Side-chain changes in a minibinder against a Flavobacterium LTXXQ motif family protein

The starting design is a helical minibinder of 82 residues, modelled against the helices of an LTXXQ motif family protein from Flavobacterium. Every structure and outcome here is a prediction, and none comes from measurement.

Target sequence: MKKLIAVVTLVLAFSVSAQAQDKKSNFNDAAQKDVAALIEKVTIDQTLKQDMYTLMVSKHEMLAAAKSPADKQKVSDMIEHKILSGVSKEQRKVLTDNPALLKQLSH

Starting design: SEELSEEEREEVIKLIKKLKKEVADFATAFQAGKVTAEEFNSFIKKIKENIAKAKALEGDALLPLWILMYMVEALENAYANQ

Predicted complex (target, then binder):
């Protein structure tokens, strides 16, 4: 198959060109570190892990594109809200009890 | 200011997870060449209507909803570039 439209193709949707893929590769590496830190403290299933990975890639992209500290803070606030809304009550408690981890994930 | 209860939030999340699976299954059928243009348009309309209902429940910022919207956009882009 030369073009993929399944769930796996969502990773390809982040890449429009070879240069875009190189940029997204750097964000992918940072996002993998974020998810690794998350799963070290919080038990999550595979679906939530994929969702968090996608969110972390998007976070790094938006922070890189942000033109001011105020815009970066808006991104961080939005990301924090999505993290906390995407987890169970029990998982949320672990995150709120670990503000250093939550800061790493939202920044 | 209608905030979802925890039970209501979990029900919305369950619906969104079901919709994500429907999109993934549809994308697989589309990749296999089993989907007409009419079926594609009908599916997209149905999914977008369900997304709008979820957003109306003040779930605009919910992570699973954001991911579902992203998956639908990716599917539409794949269709347009075919």
């Amino acid at each position: 198959m030369k073009k993929l439209i399944a769930v796996v193709t969502l990773v390809l949707a982040f890449s429009v060109s070879a240069q875009a893929q190189d940029k997204k590769s750097n964000f992918n590496d940072a996002a993998q570190k974020d998810v690794a830190a998350l799963i070290e403290k919080v038990t999550i299933d595979q679906t939530l892990k994929q969702d968090m990975y996608t969110l972390m890639v998007s976070k790094h992209e938006m922070l890189a594109a942000a033109k001011s500290p105020a815009d970066k803070q808006k991104v961080s606030d939005m990301i924090e809200h999505k993290i906390l809304s995407g987890v169970s009550k029990e998982q949320r408690k672990v995150l709120t009890d670990n503000p250093a981890l939550l800061k790493q994930l939202s920044h | 200011s209608e905030e979802l209860s925890e039970e209501e939030r979990e029900e919305v999340i369950k619906l969104i997870k079901k919709l994500k699976k429907e999109v993934a299954d549809f994308a697989t059928a589309f990749q296999a060449g089993k989907v007409t243009a009419e079926e594609f348009n009908s599916f997209i309309k149905k999914i977008k209507e369900n997304i709008a209902k979820a957003k109306a429940l003040e779930g605009d910022a919910l992570l699973p909803l954001w991911i579902l919207m992203y998956m639908v956009e990716a599917l539409e882009n794949a269709y347009a570039n075919q």

The binder rests on the target through helices 1 and 3. On helix 1, K20 forms a salt bridge with target D51, and A24 lies against target V7. On helix 3, L63 nestles among target D51, M52, L55, K82 and G86. Binder W66 leans on target S58 and K82, while binder I67 meets target D51 and T54. This design is the first baseline, and a variant replaces the baseline only by outperforming it in silico.

Trial 1 makes the change I13H in helix 1, and computed binding stays about the same. Neither isoleucine nor histidine keeps a steady contact with the target, which probably explains the tolerance. Binder A24 picks up a contact with target K3, but the baseline stands.

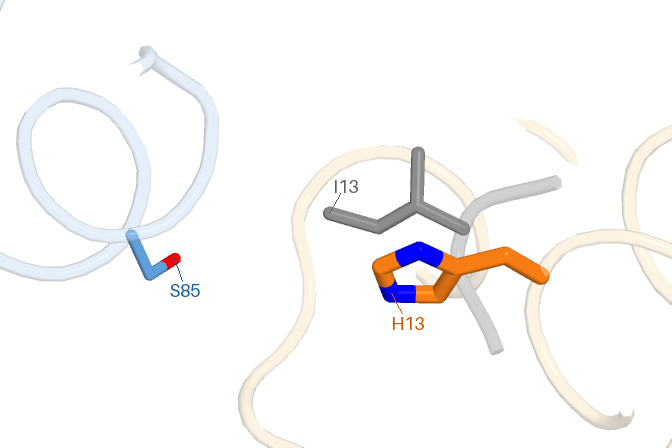
The I13H change near target S85, with the old side chain in gray, the new one in orange and the target in blue. Only one of the repeated predictions is pictured each time, with dashes for its possible hydrogen bonds; a bond that most other predictions lack is treated as absent in the text.

Trial 2, F30L in helix 1, also leaves predicted binding essentially level. In this pose neither the ring nor the smaller leucine engages the target consistently. A hydrogen bond appears between binder R9 and the backbone of target S85, without evident benefit, and F30 stays.

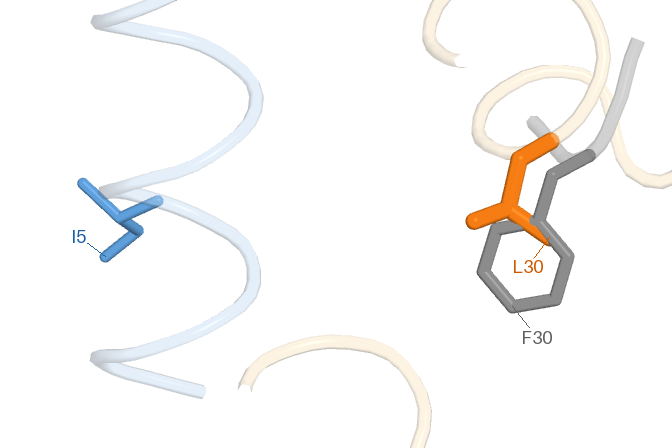
F30L, shown with target I5.

Trial 3 introduces W66Y in helix 3, and the variant is predicted to bind better. Tyrosine keeps tryptophan's contacts with target S58 and K82, adds target L55 and M78, and forms a hydrogen bond to S58. A ring tipped with a hydroxyl seems well suited to this partly greasy, partly polar patch. Binder I67 also reaches target L55, and binder Y70 hydrogen-bonds to target E61. W66Y enters the baseline.

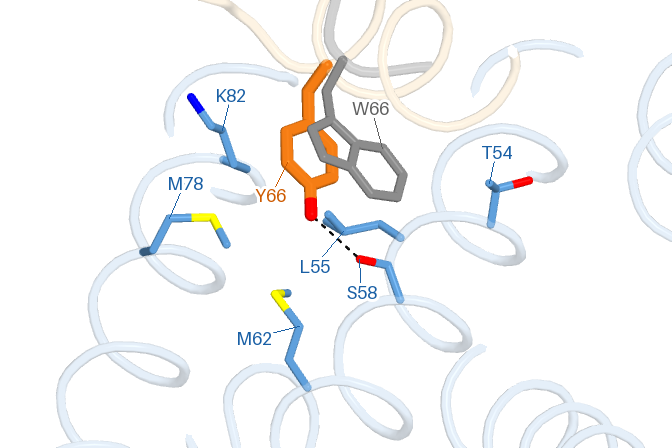
W66Y among target L55, S58, M78 and K82.

Trial 4 puts A61D in the loop before helix 3, with little effect on computed binding. Alanine's backbone hydrogen bond to target K82 gives way to one with target S85, and the aspartate rests against target H81. The exchange appears roughly even, and the change is not kept.

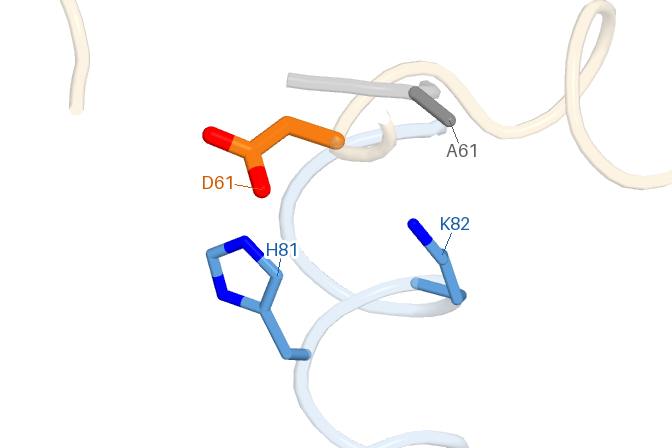
A61D beside target H81 and K82.

In trial 5, I67M in helix 3 makes predicted binding much weaker. Isoleucine sits against target D51, T54 and L55, whereas the methionine variant cannot be placed reliably on the target. A compact, branched side chain may brace this spot better than a long, flexible one.

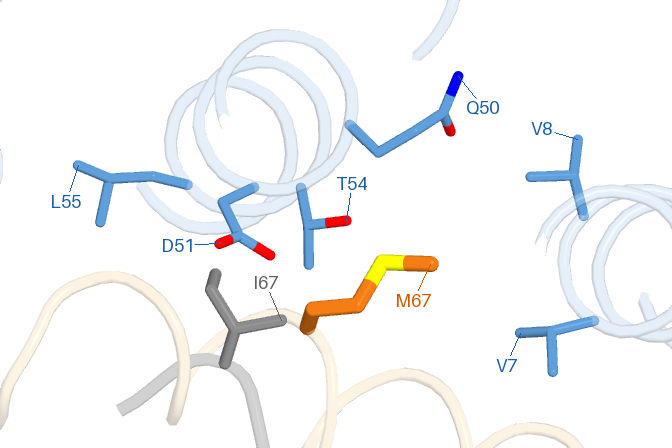
I67M with target D51, T54 and L55.

Trial 6, Y66F, underperforms in silico. Phenylalanine still meets target L55, S58 and K82, but loses the hydrogen bond to S58 and the contact with target M78. Since only the hydroxyl is removed, that group probably contributes to tyrosine's advantage. Elsewhere, binder A61 loses its backbone bond to target K82, and target K3 gains both a salt bridge with binder D25 and a like-charged neighbour in binder K21.

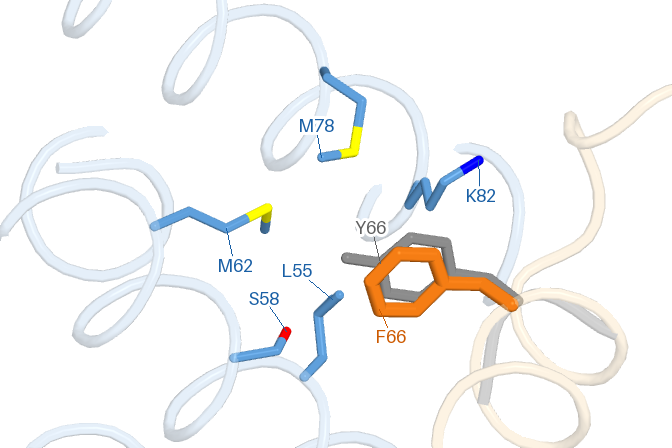
Y66F among target L55, S58, M78 and K82.

Trial 7 combines K20L in helix 1 with P64V and L75V in helix 3, and computed binding goes down sharply. In the baseline, binder K20 pairs with target D51, while binder P64 and L75 only graze target D51 and F14, respectively. The variant has no dependable placement. Leucine cannot make the salt bridge, a plausible cost, but the effects of these changes cannot be separated.

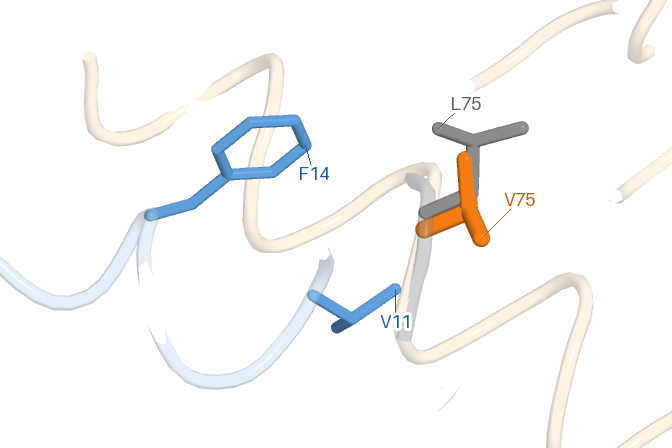
L75V near target V11 and F14, with the variant laid onto the baseline's pose.

Trial 8 makes L63I in helix 3, and the result is expected to be a far weaker binder. Leucine fits among target D51, M52, L55 and G86, and with isoleucine the binding arrangement becomes uncertain. The two are equal in size and similarly hydrophobic, so the likely problem is shape: isoleucine branches closer to the backbone.

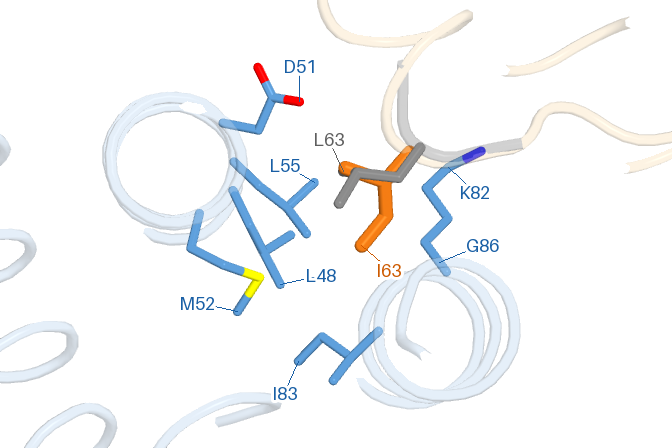
L63I surrounded by target D51, M52, L55 and G86.

Trial 9, L75D, is predicted to bind much worse. Leucine only brushes target F14, and aspartate holds no lasting contact. The binder also shifts, and its F30 and A78 both lose target F14. A charge beside this hydrophobic patch probably disturbs more packing than leucine's light contact would suggest.

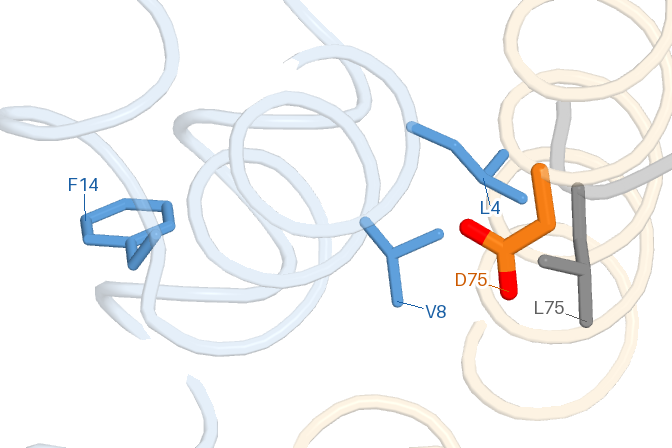
L75D with target L4, V8 and F14.

Trial 10 brings together K20R, the loop change L62S and the reversal Y66W, and computed binding goes up. Arginine preserves the salt bridge to target D51. Serine skims target K82 and S85, where leucine skims only S85. Tryptophan covers target T54, L55, S58 and K82, giving up target M78 and the hydrogen bond to S58.

Elsewhere, binder A24 and D25 engage target K3, and binder D60 gains a hydrogen bond to target H81. Binder I67 loses target L55, and binder Y70 loses target S58 and E61. No single change can take the credit, and the result does not show that tryptophan beats tyrosine. All three pass into the baseline.

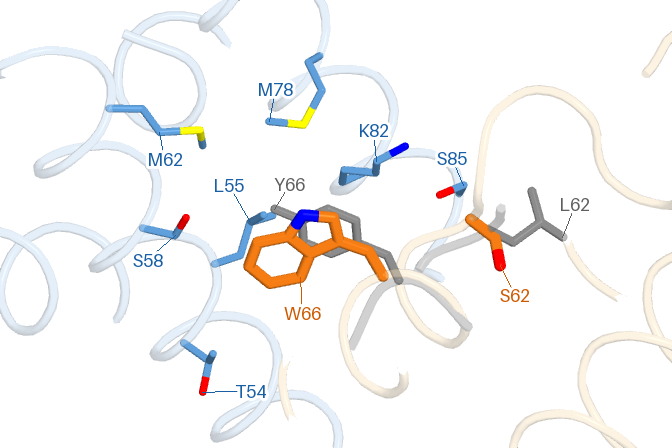
Y66W and L62S with target T54, L55, S58, K82 and S85.

With D25E, S62D and P64T in trial 11, predicted binding is weaker. On helix 1, glutamate fails to keep aspartate's salt bridge to target K3. Binder D62 retains only a faint contact with target S85, and T64 lacks proline's light contacts with target S85 and G86. The pose shifts and binder D60 loses target H81 and K82, so a disturbed loop may contribute, though the responsible change is unclear.

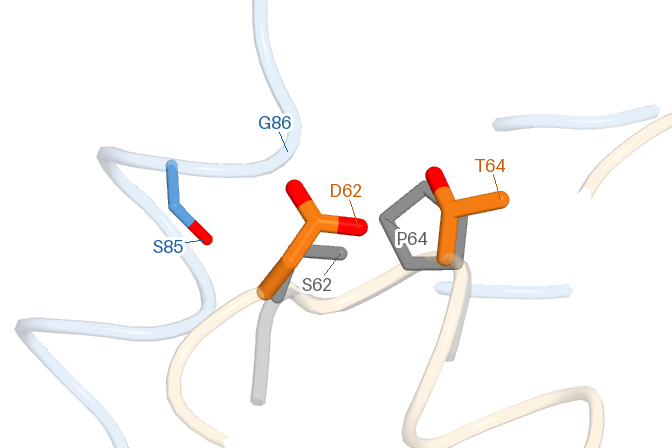
S62D and P64T near target S85 and G86.

Trial 12, A61Q, is predicted to bind worse. Alanine's backbone bonds to target H81 and K82, while glutamine's keeps only K82. Binder D60 loses its hydrogen bond and salt bridge to the same pair, and binder M71 loses target L4. The longer side chain may unsettle the loop, although aspartate is tolerated here in an earlier baseline.

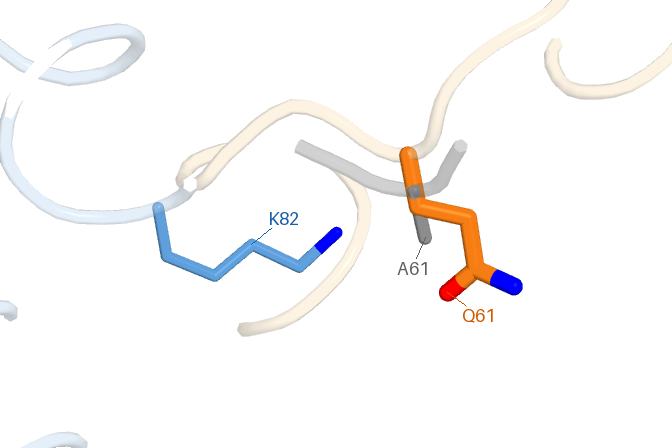
A61Q beside target K82.

Trial 13 applies R20K, W66L and I67M, and it underperforms by a wide margin in silico. Lysine still pairs with target D51, and methionine reaches target D51, T54 and L55, but leucine keeps only target K82 from the ring's broad footprint. As the pose moves, binder L63 loses target S85 and G86, and binder Q31 loses target L10. Removing the ring may matter, but I67M is already costly alone in trial 5.

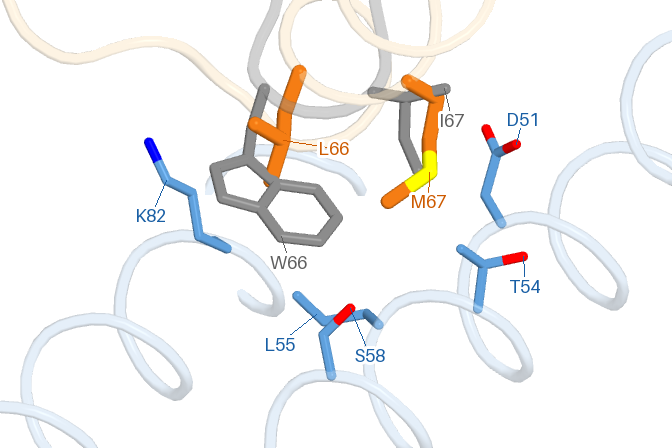
I67M and W66L with target D51, T54, L55, S58 and K82.

Trial 14 makes D60T in the loop with I67H and M71F in helix 3, and predicted binding is far weaker. In the baseline, binder D60 holds target H81 and K82, I67 meets target D51 and T54, and M71 lies against target L4 and V7. No trustworthy pose emerges for the variant, so contacts cannot tell whether the lost charge or the new rings matter more.

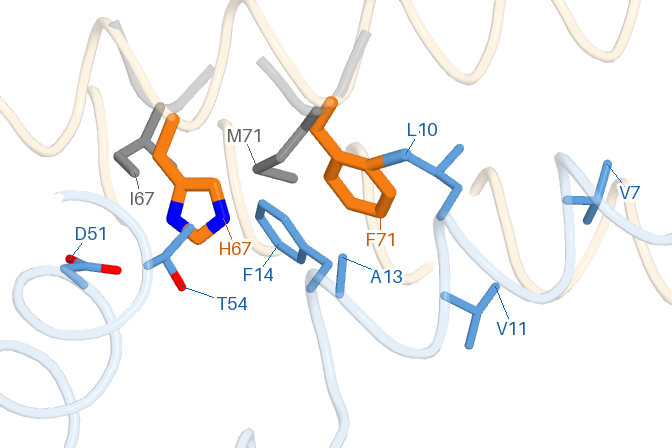
I67H and M71F with target V7, F14, D51 and T54.

Trial 15, M71R, outperforms the baseline in silico. Methionine's contacts with target L4 and V7 give way to arginine's with target A13 and F14, including a hydrogen bond to the backbone of A13. Arginine's long stem can lie along hydrophobic groups while its tip donates hydrogen bonds, which may explain the gain. The pose shifts, separating binder A24 and D25 from target K3 and binder W66 from target T54. M71R joins the baseline.

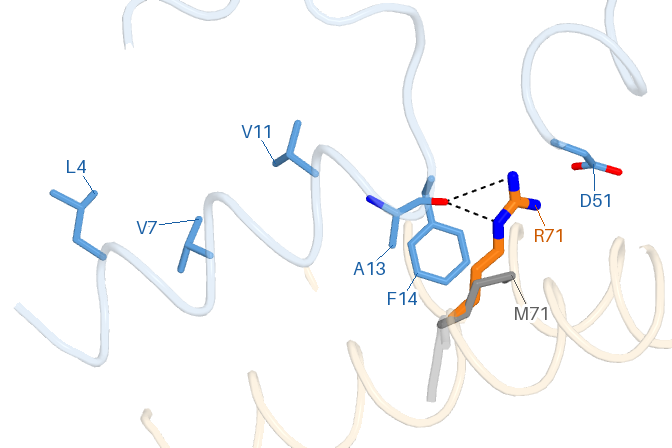
M71R with target L4, V7, A13 and F14.

In trial 16, D60P sends computed binding steeply down. Aspartate rests on target H81, hydrogen-bonds to it and forms a salt bridge with target K82. Proline keeps none of this and also restricts the backbone, so the loop probably loses an anchor. Binder R9 comes close to target R92 as well, a possible repulsion.

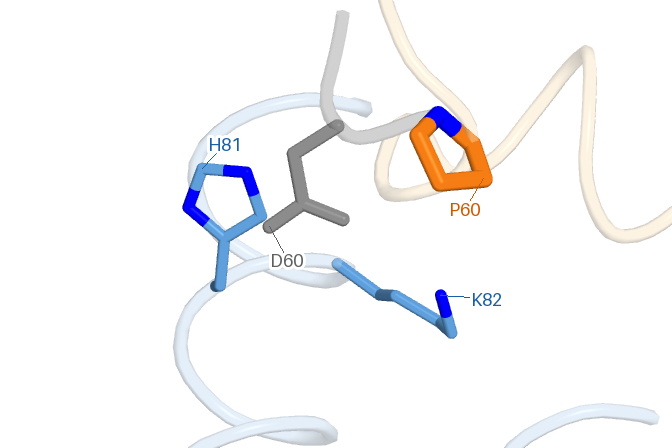
D60P beside target H81 and K82.

Trial 17 combines Q31L in helix 1 with I67W and R71W, and is expected to give a much weaker binder. In the baseline, binder Q31 meets target L10, I67 meets target D51 and T54, and R71 meets target A13 and F14. The variant's placement is too uncertain to assign contacts. Two bulky rings on one face of helix 3 may crowd the interface, but no change is tested alone.

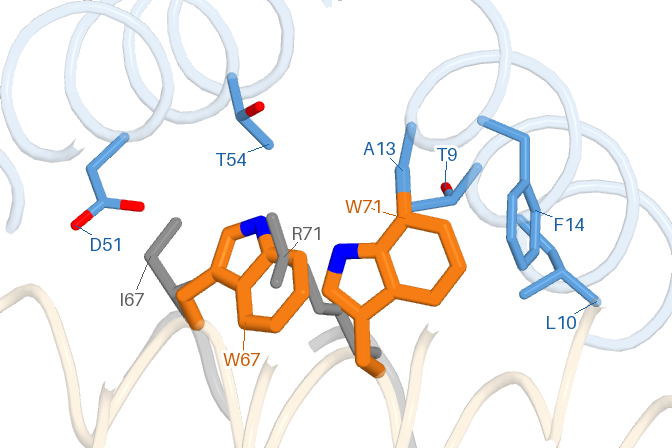
R71W and I67W with target A13, F14, D51 and T54.

Trial 18 makes A61P, Y70F and R71M, and computed binding goes down. Proline preserves the backbone bond to target K82. The pose shifts, however, and on helix 3 phenylalanine loses tyrosine's contacts with target A13 and T54, while methionine loses arginine's with target A13 and F14. Undoing M71R plausibly accounts for part of the decline, and the baseline stands.

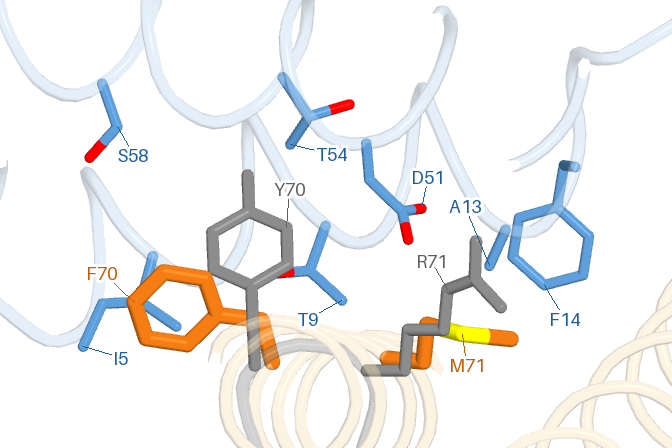
Y70F and R71M with target A13, F14 and T54.

The best design is the one from trial 15, which is predicted to bind far better than the start. It carries K20R, L62S and M71R, with position 66 back at tryptophan.

Final design: SEELSEEEREEVIKLIKKLRKEVADFATAFQAGKVTAEEFNSFIKKIKENIAKAKALEGDASLPLWILMYRVEALENAYANQ

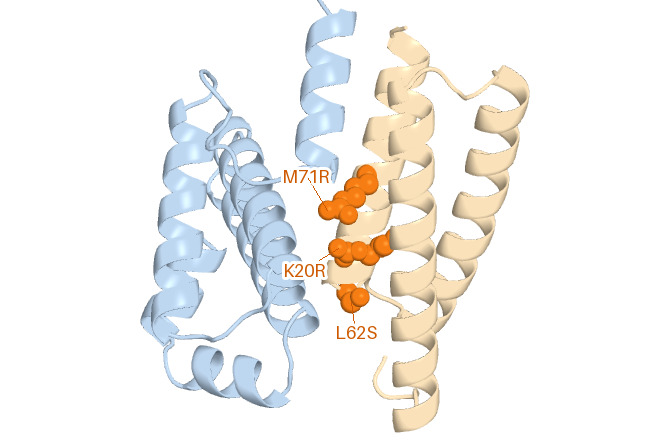
The whole final complex, with the target in pale blue, the binder in pale orange and the side chains that differ from the start as orange spheres.

The predictions favor a closely fitted helix 3, with leucine at binder position 63 against target M52 and L55, and isoleucine at 67 against target D51 and T54. They favor an aromatic ring at 66 beside target S58 and K82. Tyrosine leads in the single-change comparisons there, although the best design has tryptophan. Arginine is preferred over methionine at 71, where it reaches target A13 and F14.

Around this core, the predictions favor a positive charge at binder position 20 facing target D51, aspartate at 60 facing target H81 and K82, and alanine over glutamine at 61. They also favor a mostly hydrophobic cover for target L10 and F14, supplied by binder V23, A27, F30, Q31, A74, L75 and A78. The changes to avoid are isoleucine at 63, methionine at 67, aspartate at 75 and proline at 60. Rings at 67 and 71 also look risky, though they are only tried in combination.